The target is a lipocalin-like domain-containing protein from Chryseobacterium, possibly just one domain of it. Its site lies mostly on strands and loops, where tyrosines and aliphatic side chains mix with charged ones.

Target sequence: MKKVCLSILTILLLTSCSNGDSETTEENKNQSQQFIGKWHRYKTIILNGKTDVPLNSYNHAKCEIEAIHELTSNSKYLLTNYVLNYSTNQCQQIGGVETYPYSYSSSTNILNIDGEKYYIKHSDSNELILQDYDYYDQNGDGTKDKKLDYYKK

Starting minibinder, 88 residues: MSEDIDVEEVLRLAYKRYGREPTRRTLRRMRNILRYIVKQFPEKQARELLESMDMEELYALLIVYESSKENNESIRKAIVEVLRKRLQ

Folding the sequences together gives this model.
């Protein structure tokens, strides 16, 4: 009665995580769930790590922008890539859809895609900005630059 | 002589400029693109594709080429030349 009743009630409350999945999704929706969807990377900026002065800026080519970066509600990252077909002057899919797991930590605002960490710098319904997560230089002597990837719908 | 030396120097400069090695996902993507370029593109069209790539992509593509068994000198030279221009 004690263990079994507590376990069953706890499991039922936590397995109404099937129902609570909606509530959990709702709670995360206000903070960071806006990264869920299909995204197109259109720009990459490299900033000086100390001054934030831009070092490089890349406006991506049309067929690279065509690539679909999808973050799903079931924690999958799907990537579909394209290249220009010079005969048709149209973007042509290369390879199959790549699938990777992802996870998100609301406490650190870090998106982890297949072991590669990104700080979410901005996320709304129209734009997603990811910064590569730098591992710390423990000696404090180096200036690690910041890579920012800009995504739109 | 000079091509192998050029590749090592270009890789060193790319690492210095980019600040780290490319991600595993970028390397995988470039591996797929390399196979496509080598099998399908005339040299001119391959160069146009390379010129559309950013520095991380070119850096990753050169790493992938150097670790492959590909022996297409015109593609190898094109990758090196475009990446070197980015590093100026």
């Amino acid at each position: 009665m004690k263990k079994v009743c507590l376990s069953i009630l706890t499991i039922l409350l936590l397995t109404s995580c099937s129902n609570g999945d909606s509530e959990t999704t709702e709670e995360n929706k206000n903070q960071s769930q806006q990264f869920i969807g299909k995204w197109h990377r259109y720009k990459t900026i490299i900033l000086n790590g100390k001054t934030d002065v831009p070092l490089n800026s890349y406006n991506h080519a049309k067929c690279e922008i065509e690539a679909i970066h999808e973050l799903t509600s079931n924690s999958k990252y799907l990537l579909t890539n394209y290249v220009l077909n010079y005969s048709t002057n149209q973007c042509q899919q290369i390879g199959g859809v790549e699938t990777y797991p992802y996870s998100y930590s609301s406490s650190t605002n870090i998106l982890n895609i297949d072991g590669e960490k990104y700080y979410i710098k901005h996320s709304d319904s129209n734009e997603l900005i990811l910064q590569d997560y730098d591992y710390y230089d423990q000696n404090g002597d180096g200036t690690k630059d910041k890579k920012l990837d800009y995504y739109k719908k | 002589m000079s091509e192998d030396i050029d590749v090592e120097e270009v890789l060193r400069l790319a690492y210095k400029r980019y600040g780290r090695e490319p991600t595993r996902r970028t390397l995988r993507r470039m591996r797929n693109i390399l196979r496509y370029i080598v099998k399908q593109f005339p040299e001119k069209q391959a160069r146009e594709l390379l010129e559309s790539m950013d520095m991380e992509e070119l850096y990753a593509l050169l790493i992938v080429y150097e670790s492959s068994k590909e022996n297409n000198e015109s593609i190898r030279k094109a990758i090196v030349e475009v990446l070197r221009k980015r590093l100026q």

All structures and changes in binding here are computed, not measured. Each variant is built on the best design so far, called the reference, and compared with it.

Is the binder's Arg29 to Lys variant better, worse or the same for binding? Far better, by prediction, and it becomes the reference. In helix 2, Arg29 sits near the target's like-charged Arg41. Lysine still rests against target Asn81 but forms a salt bridge with target Glu64, probably trading repulsion for attraction. Binder Arg20 and Arg24 also gain salt bridges, while Glu57 loses one.

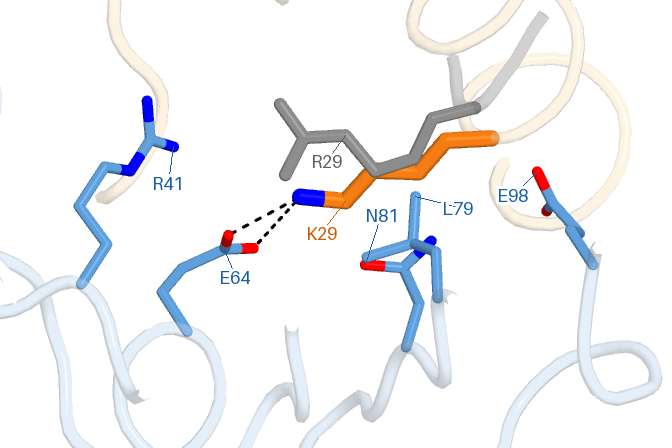
Arg29 to Lys, with the old side chain gray, the new one orange and target residues, including Arg41, Glu64 and Asn81, blue. Dashes in these pictures mark polar contacts in a single prediction; a bond that most other predictions lack is treated as absent in the text.

What happens when the binder carries Thr23 to His? Predicted binding deteriorates. This loop threonine lies against target Glu116. Histidine keeps that contact and adds a hydrogen bond, so the contacts alone do not explain the decline.

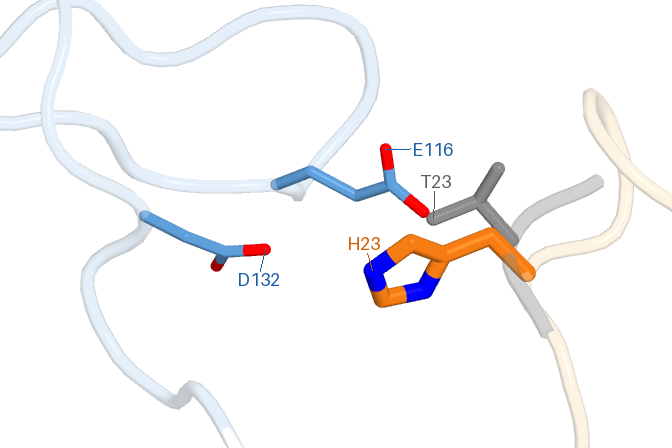
Thr23 to His, with target Glu116 and Asp132.

Is Arg17 to Asn bad news for the binder? Neither good nor bad, as modelled. The helix 1 arginine donates a hydrogen bond to the backbone of target Gln138, whereas asparagine only grazes target Asp145. That bond appears dispensable.

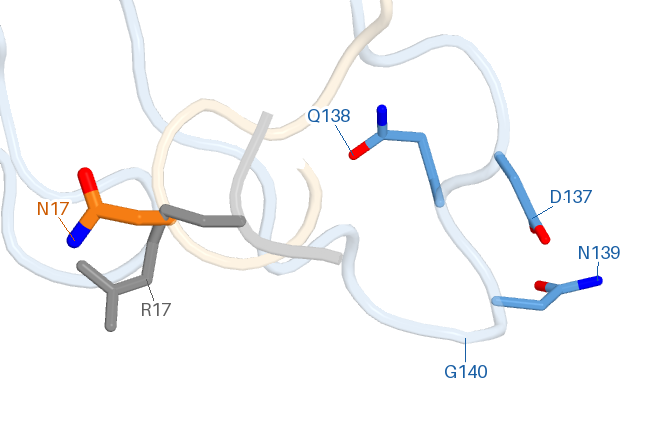
Arg17 to Asn, with target Asp137 through Gly140.

What is the predicted consequence of Lys29 to Tyr? Decline, and a large one. Tyrosine still meets target Asn81, but its neutral ring cannot form the salt bridge to target Glu64, which likely accounts for much of the loss.

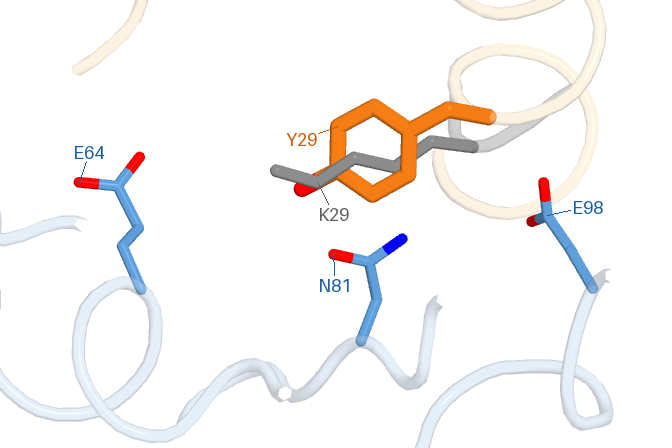
Lys29 to Tyr, with target Glu64, Asn81 and Glu98.

Do Gly19 to Val, Arg20 to Asn and Arg28 to Met together improve or worsen binding? They are predicted to worsen it greatly. In the reference, the loop's Arg20 pairs with target Glu116, Arg28 in helix 2 leans on target Glu98, and Gly19 has no lasting partner. The variant cannot be placed reliably on the target, so its contacts are unknown, and no single substitution can be blamed.

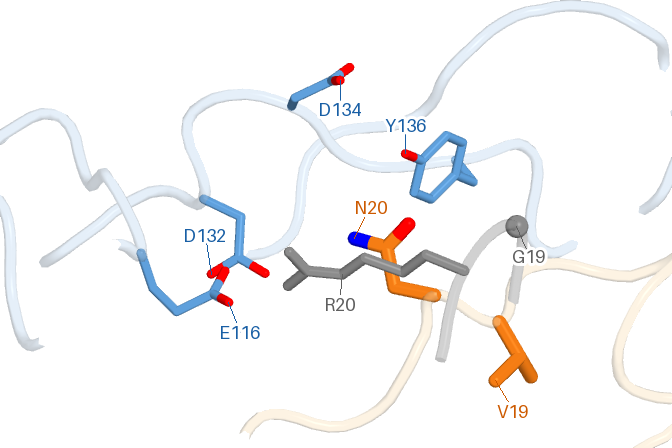
Arg20 to Asn and Gly19 to Val, overlaid on the earlier pose, with target Glu116, Asp132, Asp134 and Tyr136.

Is Asp54 to Glu better, worse or the same as the reference? Better in the prediction, and it is carried forward. The loop aspartate only brushes target Tyr58. Glutamate, one carbon longer, packs against that ring, hydrogen-bonds to it and forms salt bridges with target Arg41 and Lys147. The added reach seems to outweigh the nearby negative charge of target Asp149.

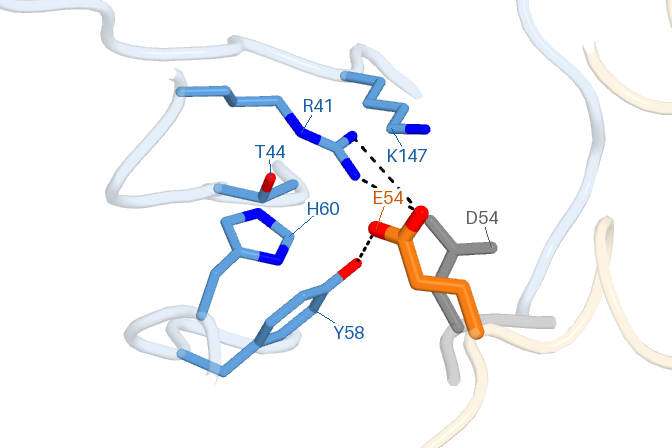
Asp54 to Glu, with target Arg41, Tyr58 and Lys147.

What happens to binding with Glu54 to Leu? It is expected to stay level. Leucine gives up both salt bridges and the hydrogen bond but settles against target Thr44 and Tyr58, while binder Glu56 picks up target Lys147 and Tyr135. These contacts may make up the difference.

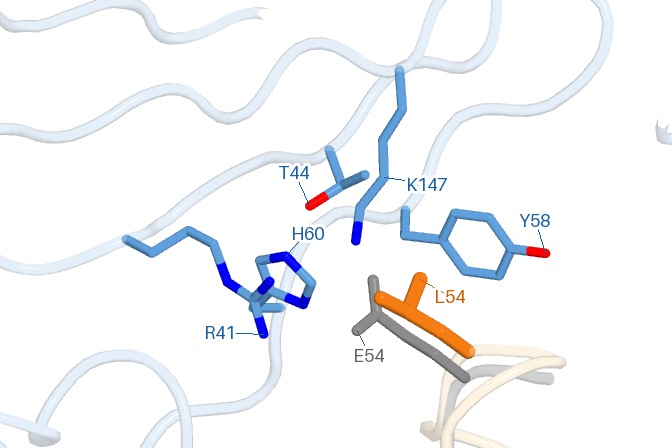
Glu54 to Leu, with target Arg41, Thr44, Tyr58 and Lys147.

Is Glu56 to Ile bad news for binding? Yes, the prediction is worse. Neither side chain at this helix 4 position holds a steady contact with the target, so the interface offers no clear explanation.

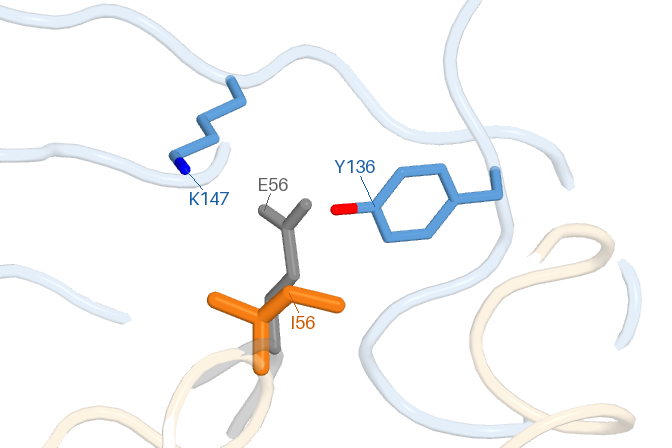
Glu56 to Ile, with target Tyr136 and Lys147.

Which word describes the computed effect of Lys29 to Ile? Decline, by a wide margin. Isoleucine touches target Leu79 in place of Glu64 and Asn81, and the binder shifts, rearranging other contacts. As with tyrosine, nonpolar contact seems a poor replacement for lysine's charge pair.

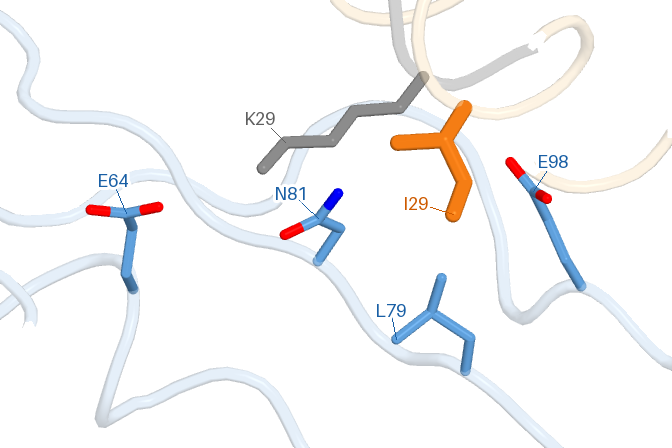
Lys29 to Ile, with target Glu64, Leu79 and Asn81.

Does Glu54 to Ser improve or worsen binding? It worsens predicted binding. Serine still touches target Tyr58 but loses the hydrogen bond and salt bridges. Binder Glu56 pairs with target Lys147, as in the leucine variant, which suggests that leucine's larger packing surface is what serine lacks.

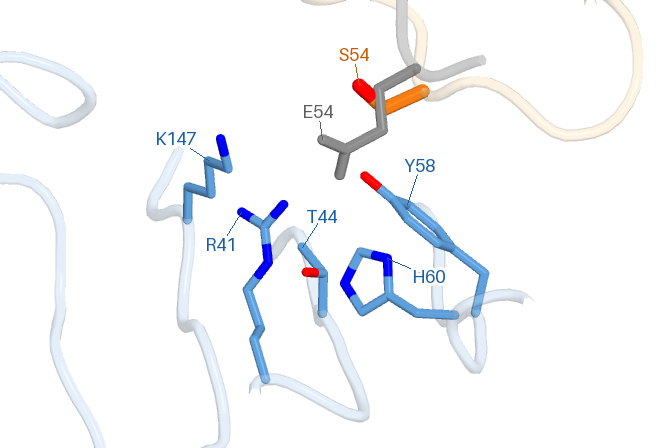
Glu54 to Ser, with target Arg41, Tyr58 and Lys147.

Is a variant combining Tyr18 to Ala, Arg24 to Lys and Arg28 to Gly better, worse or the same? Far worse, as computed. In helix 1, Tyr18 rests on target Tyr136. In helix 2, both arginines contact target Tyr100, with Arg24 also bridging to target Asp114 and Arg28 meeting target Glu98. All three replacements make only glancing contact, and their separate costs are unknown.

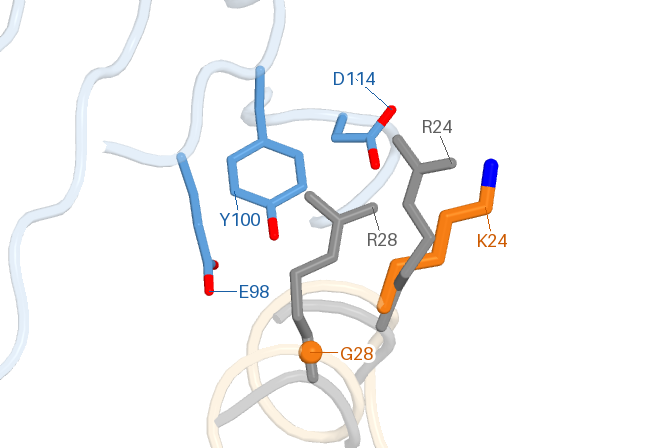
Arg24 to Lys and Arg28 to Gly, with target Glu98, Tyr100 and Asp114.

What happens when the binder carries Thr23 to Asn? Modelled binding stays about level. Asparagine lies against target Glu116 just as threonine does. Given the histidine result, this loop position may suit small polar side chains better than a ring.

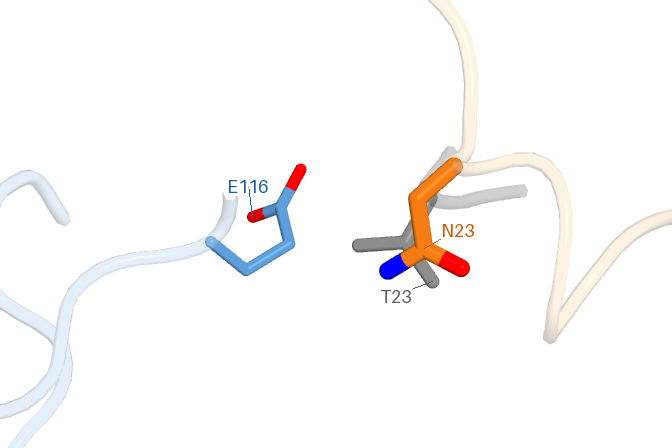
Thr23 to Asn, with target Glu116.

Is Met55 to Glu bad news? No, it is predicted to be about neutral. Neither residue at this helix 4 position steadily engages the target. Elsewhere, binder Glu56 gains a salt bridge and Arg20 loses one, changes that may offset each other.

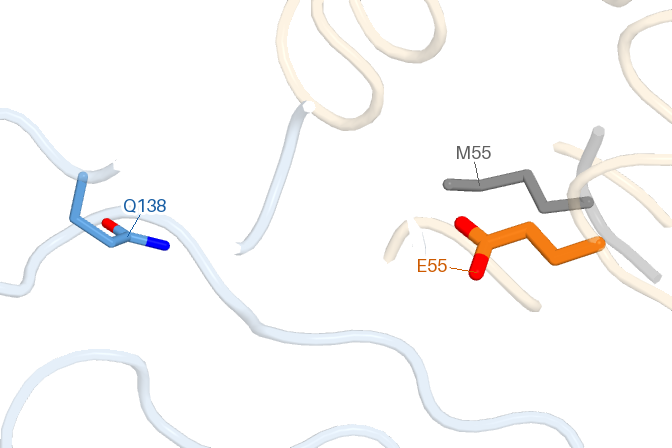
Met55 to Glu, with target Gln138.

What is predicted for Arg28 to Asn, Tyr36 to Phe and Met53 to Tyr together? Improvement, and all three enter the reference. Asn28 keeps a hydrogen bond to target Tyr100 without arginine's packing. Phe36, also in helix 2, loses the hydrogen bond to the backbone of target Leu84 but stays on the target's hydrophobic Val83 and Ile94 and adds Asn85. In the loop, Tyr53 lies against target Glu64, where methionine has no regular partner. The gain cannot be assigned to any one substitution.

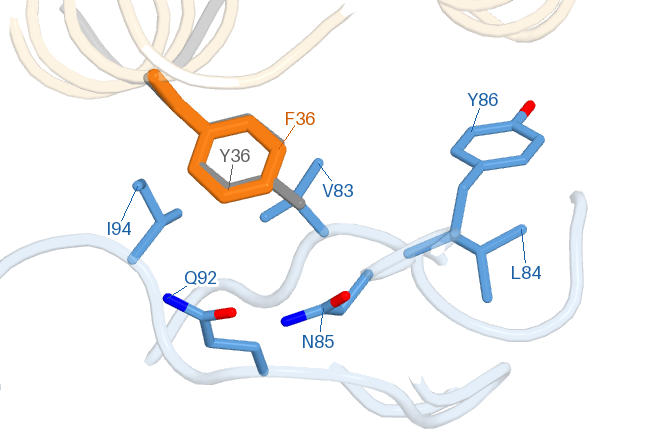
Tyr36 to Phe, with target Val83, Leu84, Asn85 and Ile94.

Does Arg25 to Ile improve or worsen binding? Neither; the prediction looks neutral. This helix 2 arginine lies across target Tyr77, Leu79 and Tyr100 and hydrogen-bonds to target Tyr118. Isoleucine contacts target Tyr77, Tyr100 and Asp114, suggesting that covering the rings matters more here than charge.

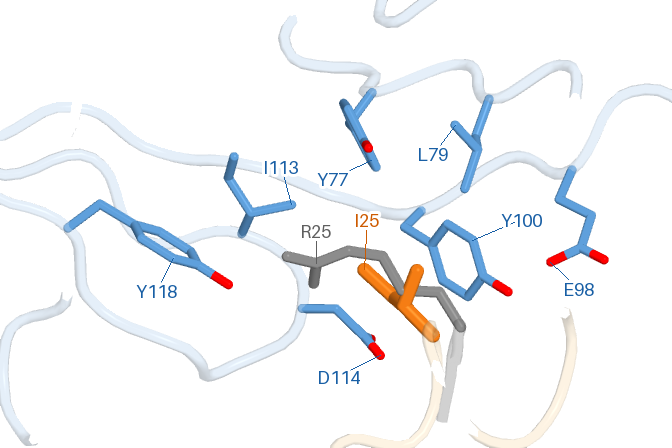
Arg25 to Ile, with target Tyr77, Leu79, Tyr100, Asp114 and Tyr118.

Is the variant with Arg17 to Lys, Ser52 to Gln and Met55 to Phe better, worse or the same? About the same, by prediction. Lys17 and Phe55 both reach target Tyr136, and Gln52 in helix 3 firms up a faint contact with target Ala61. Binder Arg25 loses target Leu79, however, and the added packing brings no evident net benefit.

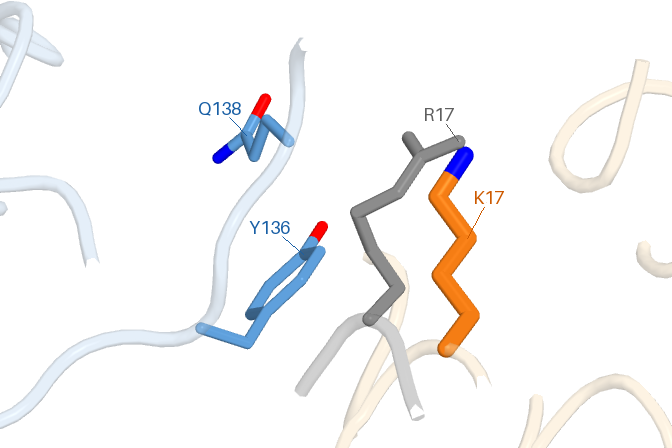
Arg17 to Lys, with target Tyr136 and Gln138.

What happens with Met55 to Phe alone? Binding is expected to stay level. Methionine has no stable contact, and phenylalanine only skims target Tyr136, consistent with a position at the edge of the interface.

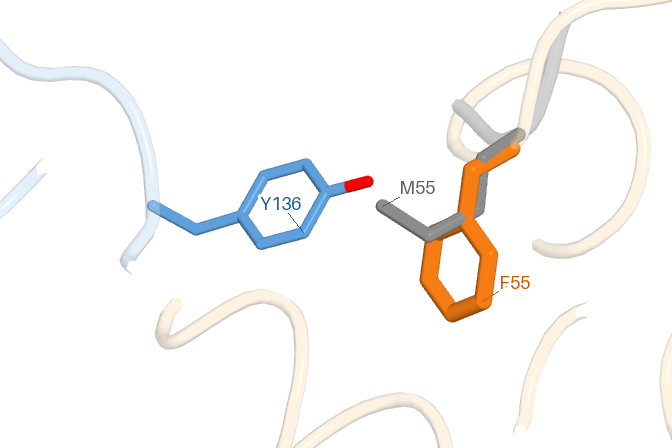
Met55 to Phe, with target Tyr136.

The best design overall carries Arg29 to Lys, Asp54 to Glu, Arg28 to Asn, Tyr36 to Phe and Met53 to Tyr. It is predicted to bind far better than the start, with a confidently modelled interface.

Its sequence: MSEDIDVEEVLRLAYKRYGREPTRRTLNKMRNILRFIVKQFPEKQARELLESYEMEELYALLIVYESSKENNESIRKAIVEVLRKRLQ

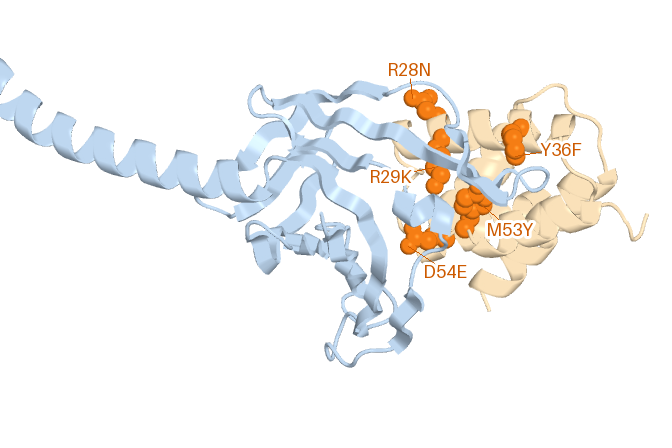
The final complex, with the target pale blue, the binder pale orange and side chains that differ from the start as orange spheres.

The predictions favor a binder whose helix 2 carries much of the interface. Position 29 wants lysine paired with target Glu64, as arginine, tyrosine and isoleucine all fare far worse. Binder Ile33 and an aromatic residue at 36 cover target Val83 and Ile94, while arginine or isoleucine at 25 covers the target's tyrosines. The best design also pairs Arg20 and Arg24 with target Glu116 and Asp114, hydrogen-bonds Asn28 to target Tyr100 and rests Tyr53 on target Glu64, though these positions are tested only in combination.

At binder position 54, the predictions favor enough reach to engage target Tyr58 and its neighbors, through either glutamate's charge or leucine's packing. Positions 17 and 55 appear tolerant. The choices to avoid are aspartate or serine at 54, histidine at 23, isoleucine at 56, and combined substitutions that strip the arginine contacts around positions 20 to 28.